# Side chains at the interface between a minibinder and RimM

The target was ribosome maturation factor RimM from Aeromonadales: MAGDVPRPMGRLGSTYGIKGWLKVQSFTEQPENLFDYSPWFIRRRGEEWREVQVEAWKPHGDGFIVKLNAVDVREEAQLYTGMEIGIKRSSLPPASEGEFYLCDLEGCKVIGLNEVELGVVSRIMDHGAAPLLVVSPSDRTKNGPKERLIPCVIGPIITSIDLEAKIIRAEWGEDY

The starting design was a 68-residue minibinder: SRKMFRILSKEEIEQLKKEIAEPIKKNIRVKAEYERTGDESVIGDIPAALMGLNIRPLFILYERLLAQ

Backbone model:
Amino acid sequence: MAGDVPRPMGRLGSTYGIKGWLKVQSFTEQPENLFDYSPWFIRRRGEEWREVQVEAWKPHGDGFIVKLNAVDVREEAQLYTGMEIGIKRSSLPPASEGEFYLCDLEGCKVIGLNEVELGVVSRIMDHGAAPLLVVSPSDRTKNGPKERLIPCVIGPIITSIDLEAKIIRAEWGEDY
Amino acid sequence: SRKMFRILSKEEIEQLKKEIAEPIKKNIRVKAEYERTGDESVIGDIPAALMGLNIRPLFILYERLLAQ
Repeated sequence: MAGDVPRPMGRLGSTYGIKGWLKVQSFTEQPENLFDYSPWFIRRRGEEWREVQVEAWKPHGDGFIVKLNAVDVREEAQLYTGMEIGIKRSSLPPASEGEFYLCDLEGCKVIGLNEVELGVVSRIMDHGAAPLLVVSPSDRTKNGPKERLIPCVIGPIITSIDLEAKIIRAEWGEDY
Repeated sequence: SRKMFRILSKEEIEQLKKEIAEPIKKNIRVKAEYERTGDESVIGDIPAALMGLNIRPLFILYERLLAQ
């Protein structure tokens, strides 16, 4: 239950025309991929997600427009402007070889150099050129180590990811 | 933002080197120049993110990318 909460992956924009269409801002890396995922969930910020059905979509200008099922006139569509679009992790396609969903890394144990347990991935910071794993140490005492930031770059830093075992191995020193 | 990450191509690795390395190298040189001379006019070039301190993990990544 708790692990399959929709994740924001787009936003509904202004209405388009008088027949219920809405502009869409996609946050996916390939923007069209948003329309391959089903079902969509929508919400205003701070509210619960609710499921909606996409009836149709098409490119429009530099973006997209969408027709939601049972939303057939502008007045109805206006109620949806600004809502977030969410997709459940379970609705995403399997990752291709060599690709990983960042959300799947949360909860993994991180083993560093010399087989040292560095902690558990508590969250991902994705605010720059590379995502950073935020690794919380198992020793939570006031004199224990603090959170570590480990670049999530396979090869130079991350040497293996085993999602079934929930283990990530990194070339990362205890003192880094 | 990003939902996935993957093994990077050679071209993506070169781009990552630029995105991480150029501001970091500039800030190292600017900071050293300031410490040596006291000339505050050079500090204005340091991006706030490098002053704001997720820098050590990025330095380690940068060094690893150069070793490739």

The site on RimM included a strand at E99 to Y101, a loop from D126 to P131, and a largely hydrophobic surface around M125, L149, P151, V153, I157 and W172. The binder had a short N-terminal strand followed by two helices, and in its starting form it could not be placed reliably on the target.

All structures and binding effects here were computed, and none was measured. Each step was compared with the parent sequence, meaning the best design up to that point.

## The helices and the N-terminal segment

The first step was I20T, in binder helix 1. With no dependable starting pose, I20 had no contacts that could be assigned. As a result of the replacement, predicted affinity increased, and T20 entered the parent sequence. The threonine only grazed target A129, which hardly explains the gain. A smaller, more polar side chain may have helped the helix settle beside that loop.

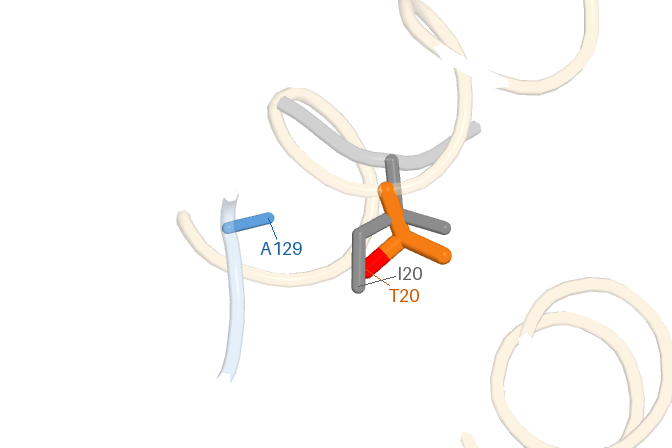
I20T beside target A129, with the old side chain in gray, the new one in orange and the target's residues in blue. Throughout, dashed lines are the polar contacts of just the one model drawn; the text counts only contacts that most of the models share.

Next came R64P, in helix 2. The arginine had hydrogen-bonded to the backbone of target P156 and E171 and rested against both, as well as I157. Predicted affinity after this replacement was sharply reduced, and R64 stayed. The variant had no reliable binding pose. Proline cannot donate those hydrogen bonds, and it also lacks the backbone NH that a helix needs, so it probably distorted this end of helix 2.

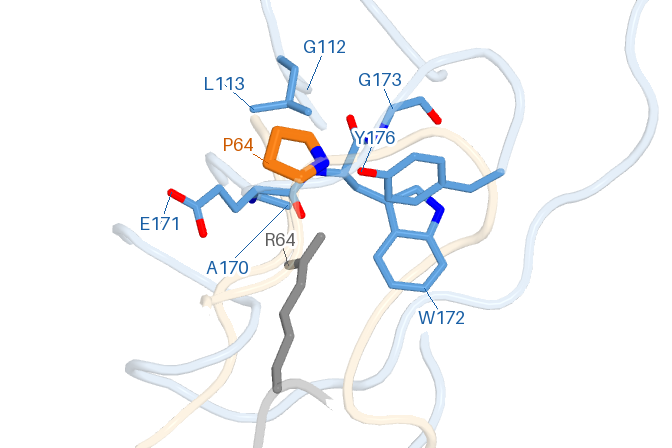
R64P laid onto the earlier design's pose, near target E171, W172 and Y176.

M4Y changed the binder's strand, where the methionine had lain against target A95, E99, F100 and Y101. Set against the parent sequence, the variant came out behind in modelled affinity and was dropped. Its position on the target became uncertain. A flexible methionine may have fitted along this surface in a way that a rigid, wider ring could not.

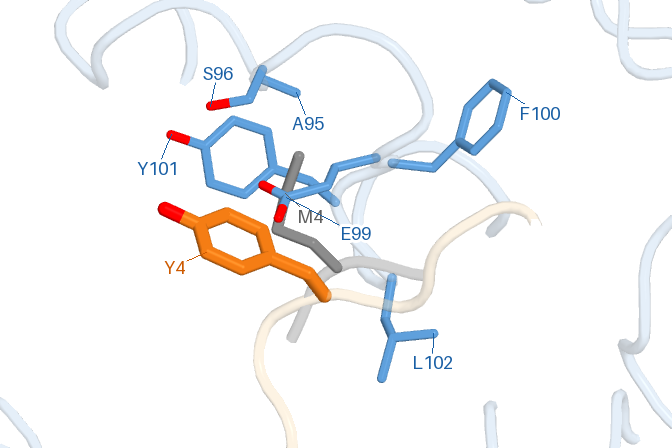
M4Y with target A95, E99, F100 and Y101.

P23D replaced a helix 1 proline that had made no consistent contact with the target. Computed affinity rose by a large margin as a result, and D23 was carried forward. The aspartate sat against target G128 and hydrogen-bonded to the backbone of A129. A short carboxylate is a good partner for the accessible backbone NH groups of a loop rich in glycine and alanine. Removing a proline may also have steadied the helix, and this step could not separate the two effects.

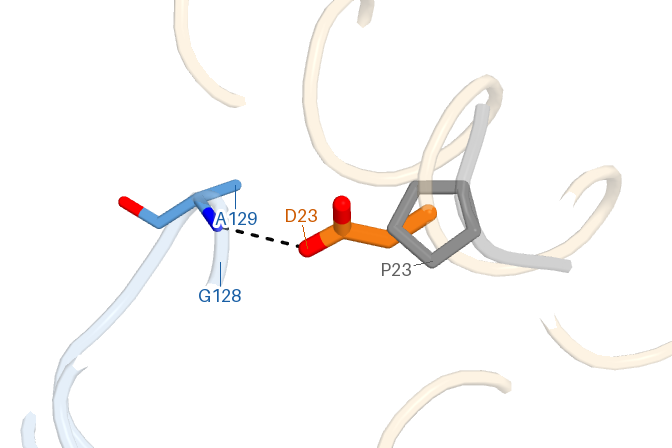
P23D beside target G128 and A129.

R2K altered the binder's N-terminal loop, where the arginine had touched target T28 and E29. Affinity after the replacement was predicted to be lower, so R2 was retained. The lysine lay against target L92 instead. Keeping the positive charge was apparently not enough, although the shift in contacts did not by itself explain the loss.

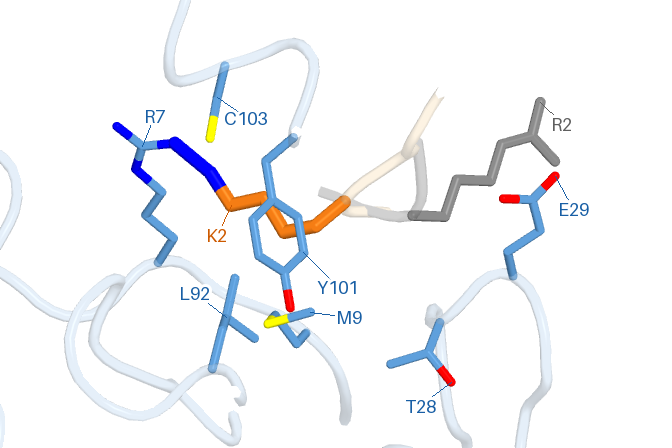
R2K with target T28, E29 and L92 among the surrounding residues.

## The helix faces near target A129 and L149

L16M/M51S changed both helices at once. Binder L16 had contacted target A129 and V153, while M51 had leaned on target E147 and L149. In predicted affinity the variant came out about even with the parent sequence, which was kept. M16 held the leucine's partners and added target A130, whereas S51 only brushed L149. Methionine seemed a workable substitute at 16 and dispensable at 51, though a gain at one position could have hidden a loss at the other.

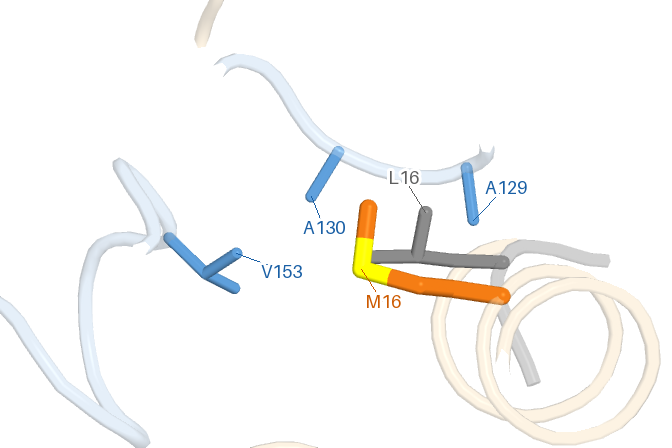
L16M with target A129, A130 and V153.

In R6Y/L16W, the replaced residues were a strand arginine that had rested on target E99 and the same leucine next to target A129 and V153. The pair caused a steep fall in predicted affinity and was discarded. No trustworthy pose remained. Tryptophan may have been too bulky for a space that accepted leucine and methionine, but losing the arginine beside acidic E99 could also have been responsible.

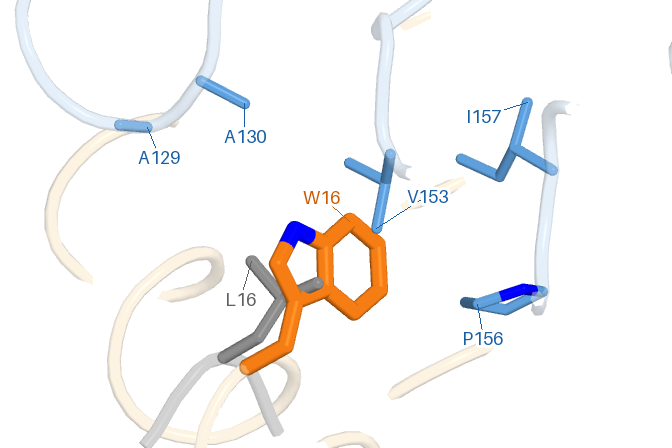
L16W with target A129, A130, V153, P156 and I157.

N54Y/P57A lay within helix 2. N54 had lacked a regular partner, and P57 had sat against target L149, P151 and W172. Modelled affinity after this step was improved, and both replacements joined the parent sequence. Y54 lay across target M125, L132 and L149, while A57 kept the proline's contacts. Elsewhere, binder D23 gained contact with target A129 and binder I46 with target M125 and H127, while binder P47 lost touch with M125.

The aromatic ring plausibly covered a hydrophobic patch that asparagine had left unused, and alanine probably suited the helix better than proline. Neither replacement was tried alone, so the credit belonged to the pair.

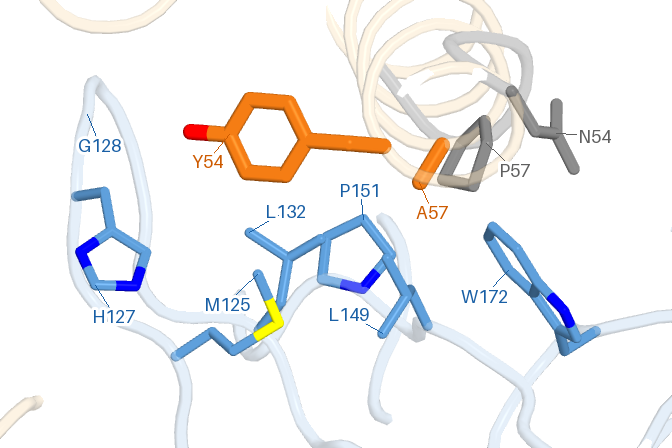
N54Y and P57A with target M125, L132, L149, P151 and W172.

## The ends of the binder and the loops they met

R2F returned to the N-terminus. In the updated parent sequence, R2 had been modelled against target L102, D126 and P131, with a salt bridge to D126. It had also hydrogen-bonded to D126 through its own backbone, and to the backbone of target G128. The variant's computed affinity came out roughly level with the parent's, and R2 stayed.

The phenylalanine occupied a different patch, made of target R7, M9, I87, K88, R89, L92, Y101 and C103. Binder S1 gained a backbone hydrogen bond to target R7, and binder K3 took over the salt bridge with D126. The terminus seemed mobile enough to trade one set of interactions for another of similar value.

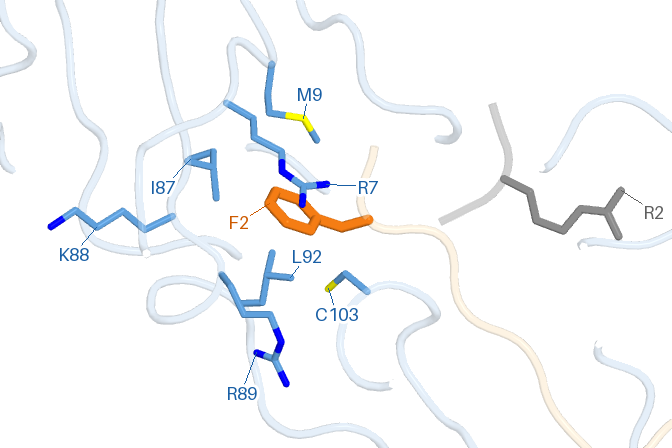
R2F, with the old binder laid onto the new pose, near target R7, M9, I87 and L92.

R64S shortened the arginine that had contacted target P156, I157 and E171, with hydrogen bonds to the backbone of P156 and E171 and, by now, to Y176. Predicted affinity held after the replacement, and the parent sequence stayed as it was. The serine touched only P156. The arginine's hydrogen bonds therefore appeared to add little, which suggested that the earlier R64P loss came from proline itself, although the two steps had different parents.

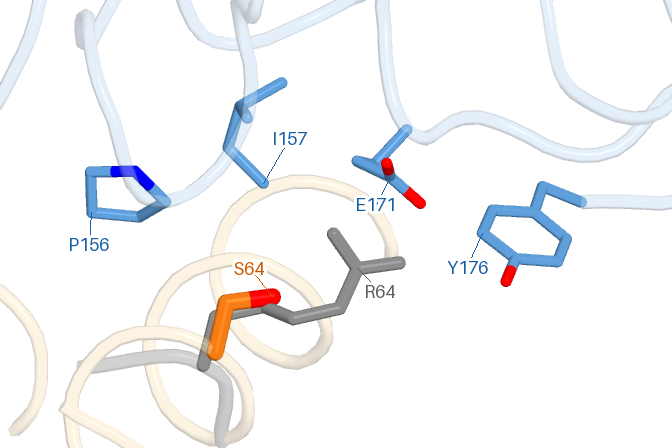
R64S with target P156, I157, E171 and Y176.

E19D/L65Q combined a replacement in helix 1, where E19 had touched target A129, with one in helix 2, where L65 had lain on target P156. Expected affinity afterward was greatly reduced, and neither was kept. The binder could no longer be placed with confidence. Aspartate is shorter than glutamate and generally less favorable in a helix, and glutamine is a more polar neighbor for a proline ring than leucine. Either change, or both, might have caused the loss.

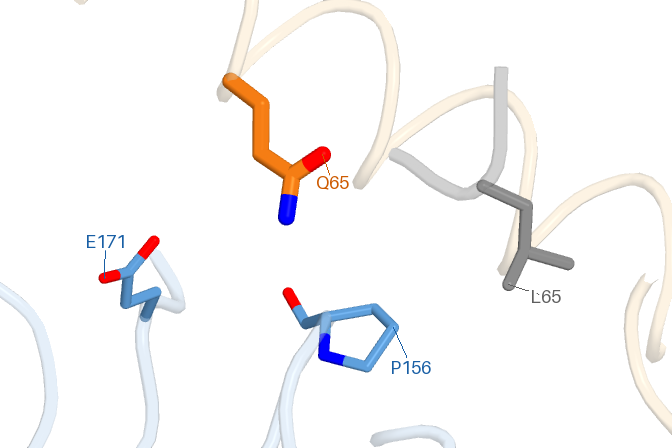
L65Q laid onto the earlier design's pose, near target P156 and E171.

K3R changed a binder residue that had rested on target M9 and formed a backbone-to-backbone hydrogen bond with target L102. Compared with the parent sequence, the variant was about even in predicted affinity and was not adopted. R3 kept both interactions and added a hydrogen bond to the backbone of target P8, while binder Y54 lost contact with target M125. The useful part of position 3 may have been its backbone, which lysine and arginine supply equally.

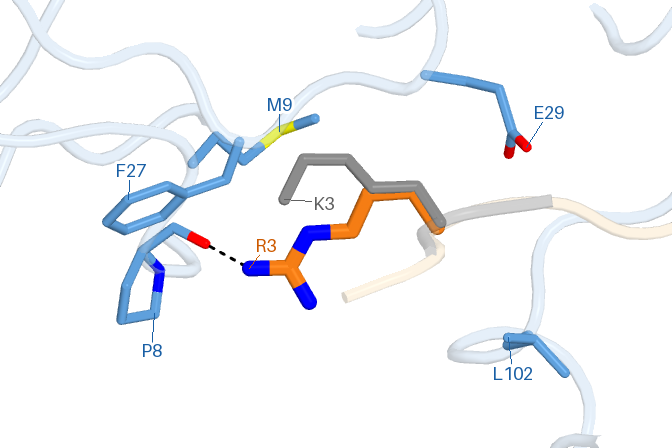
K3R with target P8, M9 and L102.

## The connecting loop, the strand and helix 2

I46V trimmed a residue in the loop between the binder's helices, where isoleucine had met target M125 and H127. With this replacement, modelled affinity stayed about the same, and I46 remained. The valine kept only H127, but binder L50 came to rest against M125. A neighbor thus seemed able to cover for the missing methyl group.

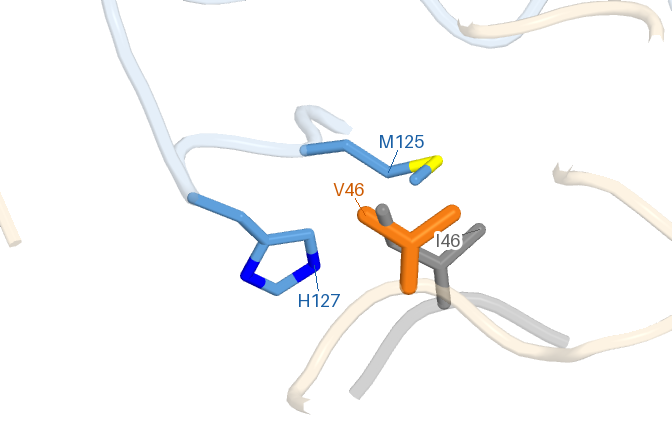
I46V beside target M125 and H127.

K3F/F5T replaced the lysine next to target M9 and L102 together with a phenylalanine in the binder's strand. F5 had paired its backbone with that of target F100 and nestled among F100, L102, L105, C152, I154 and I161. Computed affinity after the step was essentially unchanged, and the parent sequence was retained.

F3 touched target M9 and F27, and T5 still reached F100, L102 and C152 but no longer L105, I154 or I161. Binder R2 also lost contact with target L102, as did binder Y54 with target M125. The backbone hydrogen bonds at positions 3 and 5 survived, so strand pairing may have mattered more than side-chain size here. Alternatively, F3 may have offset a cost of T5.

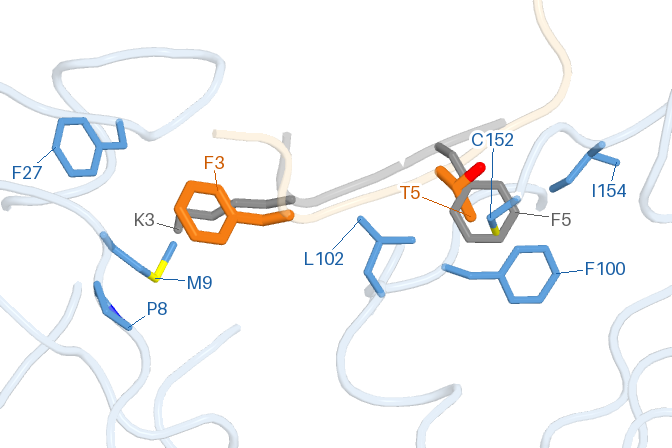
K3F and F5T with target M9, F27, F100, L102 and C152.

L61I exchanged isomers in helix 2, where the leucine had fitted against target P151, V153 and I157. The variant's predicted affinity fell behind that of the parent sequence, so L61 was kept. The isoleucine reached only P151. Contacts also disappeared between binder D23 and target A129, binder Y54 and target M125, and binder A57 and target L149. Isoleucine branches closer to the backbone, and that shape probably filled the space less well and shifted how both helices sat.

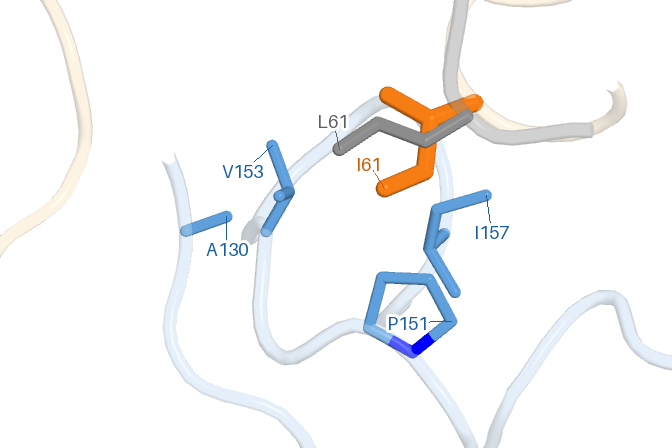
L61I with target A130, P151, V153 and I157.

K3M/L50A again changed the lysine beside target M9 and L102, along with a helix 2 leucine that had only skimmed target R123, M125, E147 and L149. Predicted affinity held steady under the pair, which was not carried forward. M3 preserved the backbone bond to L102 and touched target M9, T28 and Y101, while A50 made only glancing contact with L149. Binder D23 no longer pressed against target A129, nor binder I46 against target M125. The result fitted a tolerant position 3 and a peripheral position 50, though neither was isolated here.

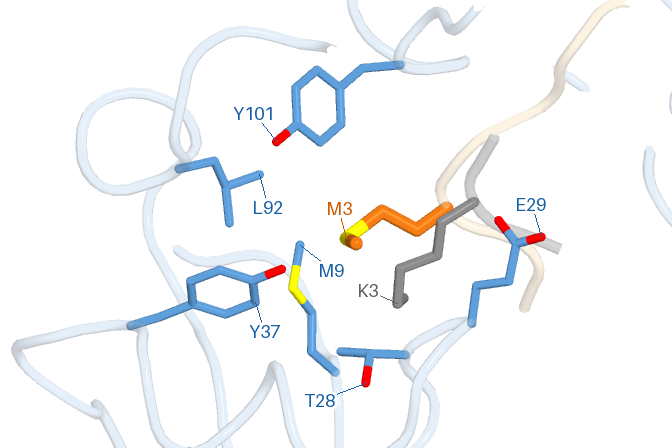
K3M with target M9, T28 and Y101 among the nearby residues.

## The interface as a whole

The best design carried I20T/P23D/N54Y/P57A. It had a confidently modelled interface and ranked far above the start in predicted binding.

Its sequence was: SRKMFRILSKEEIEQLKKETAEDIKKNIRVKAEYERTGDESVIGDIPAALMGLYIRALFILYERLLAQ

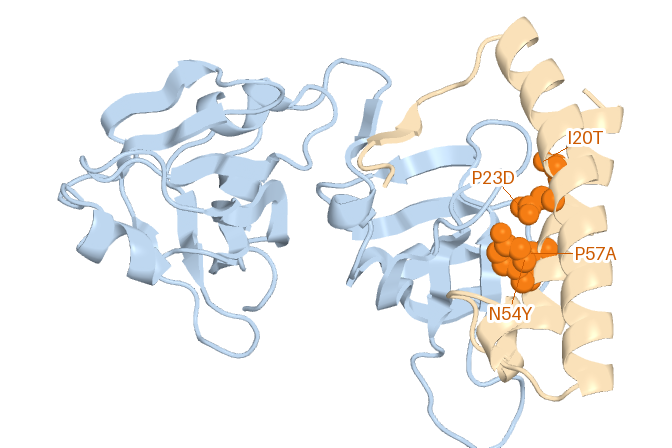
The whole final complex, with the target in pale blue, the binder in pale orange and the side chains that differ from the start as orange spheres.

Along the target's G128 and A129 loop, the predictions favored aspartate at binder position 23, able to hydrogen-bond to the loop backbone, and threonine over isoleucine at 20. On the target's hydrophobic surface, they favored tyrosine at binder position 54 together with alanine at 57, and leucine over isoleucine at 61. At the target's strand, the favored arrangement had backbone pairing through binder positions 3 and 5, with a flexible methionine at 4.

Binder positions 3, 46 and 64 allowed some variation, as did 5, 16, 50 and 51 within paired replacements, and extra contacts there did not raise predicted affinity. Position 2 accepted phenylalanine in place of arginine, though lysine did worse in an earlier parent. The predictions argued against proline at helical positions 23 and 64, and against tyrosine at 4. They also disfavored R6Y/L16W and E19D/L65Q as pairs, which made arginine at 6, an aliphatic side chain at 16, glutamate at 19 and leucine at 65 the safer choices.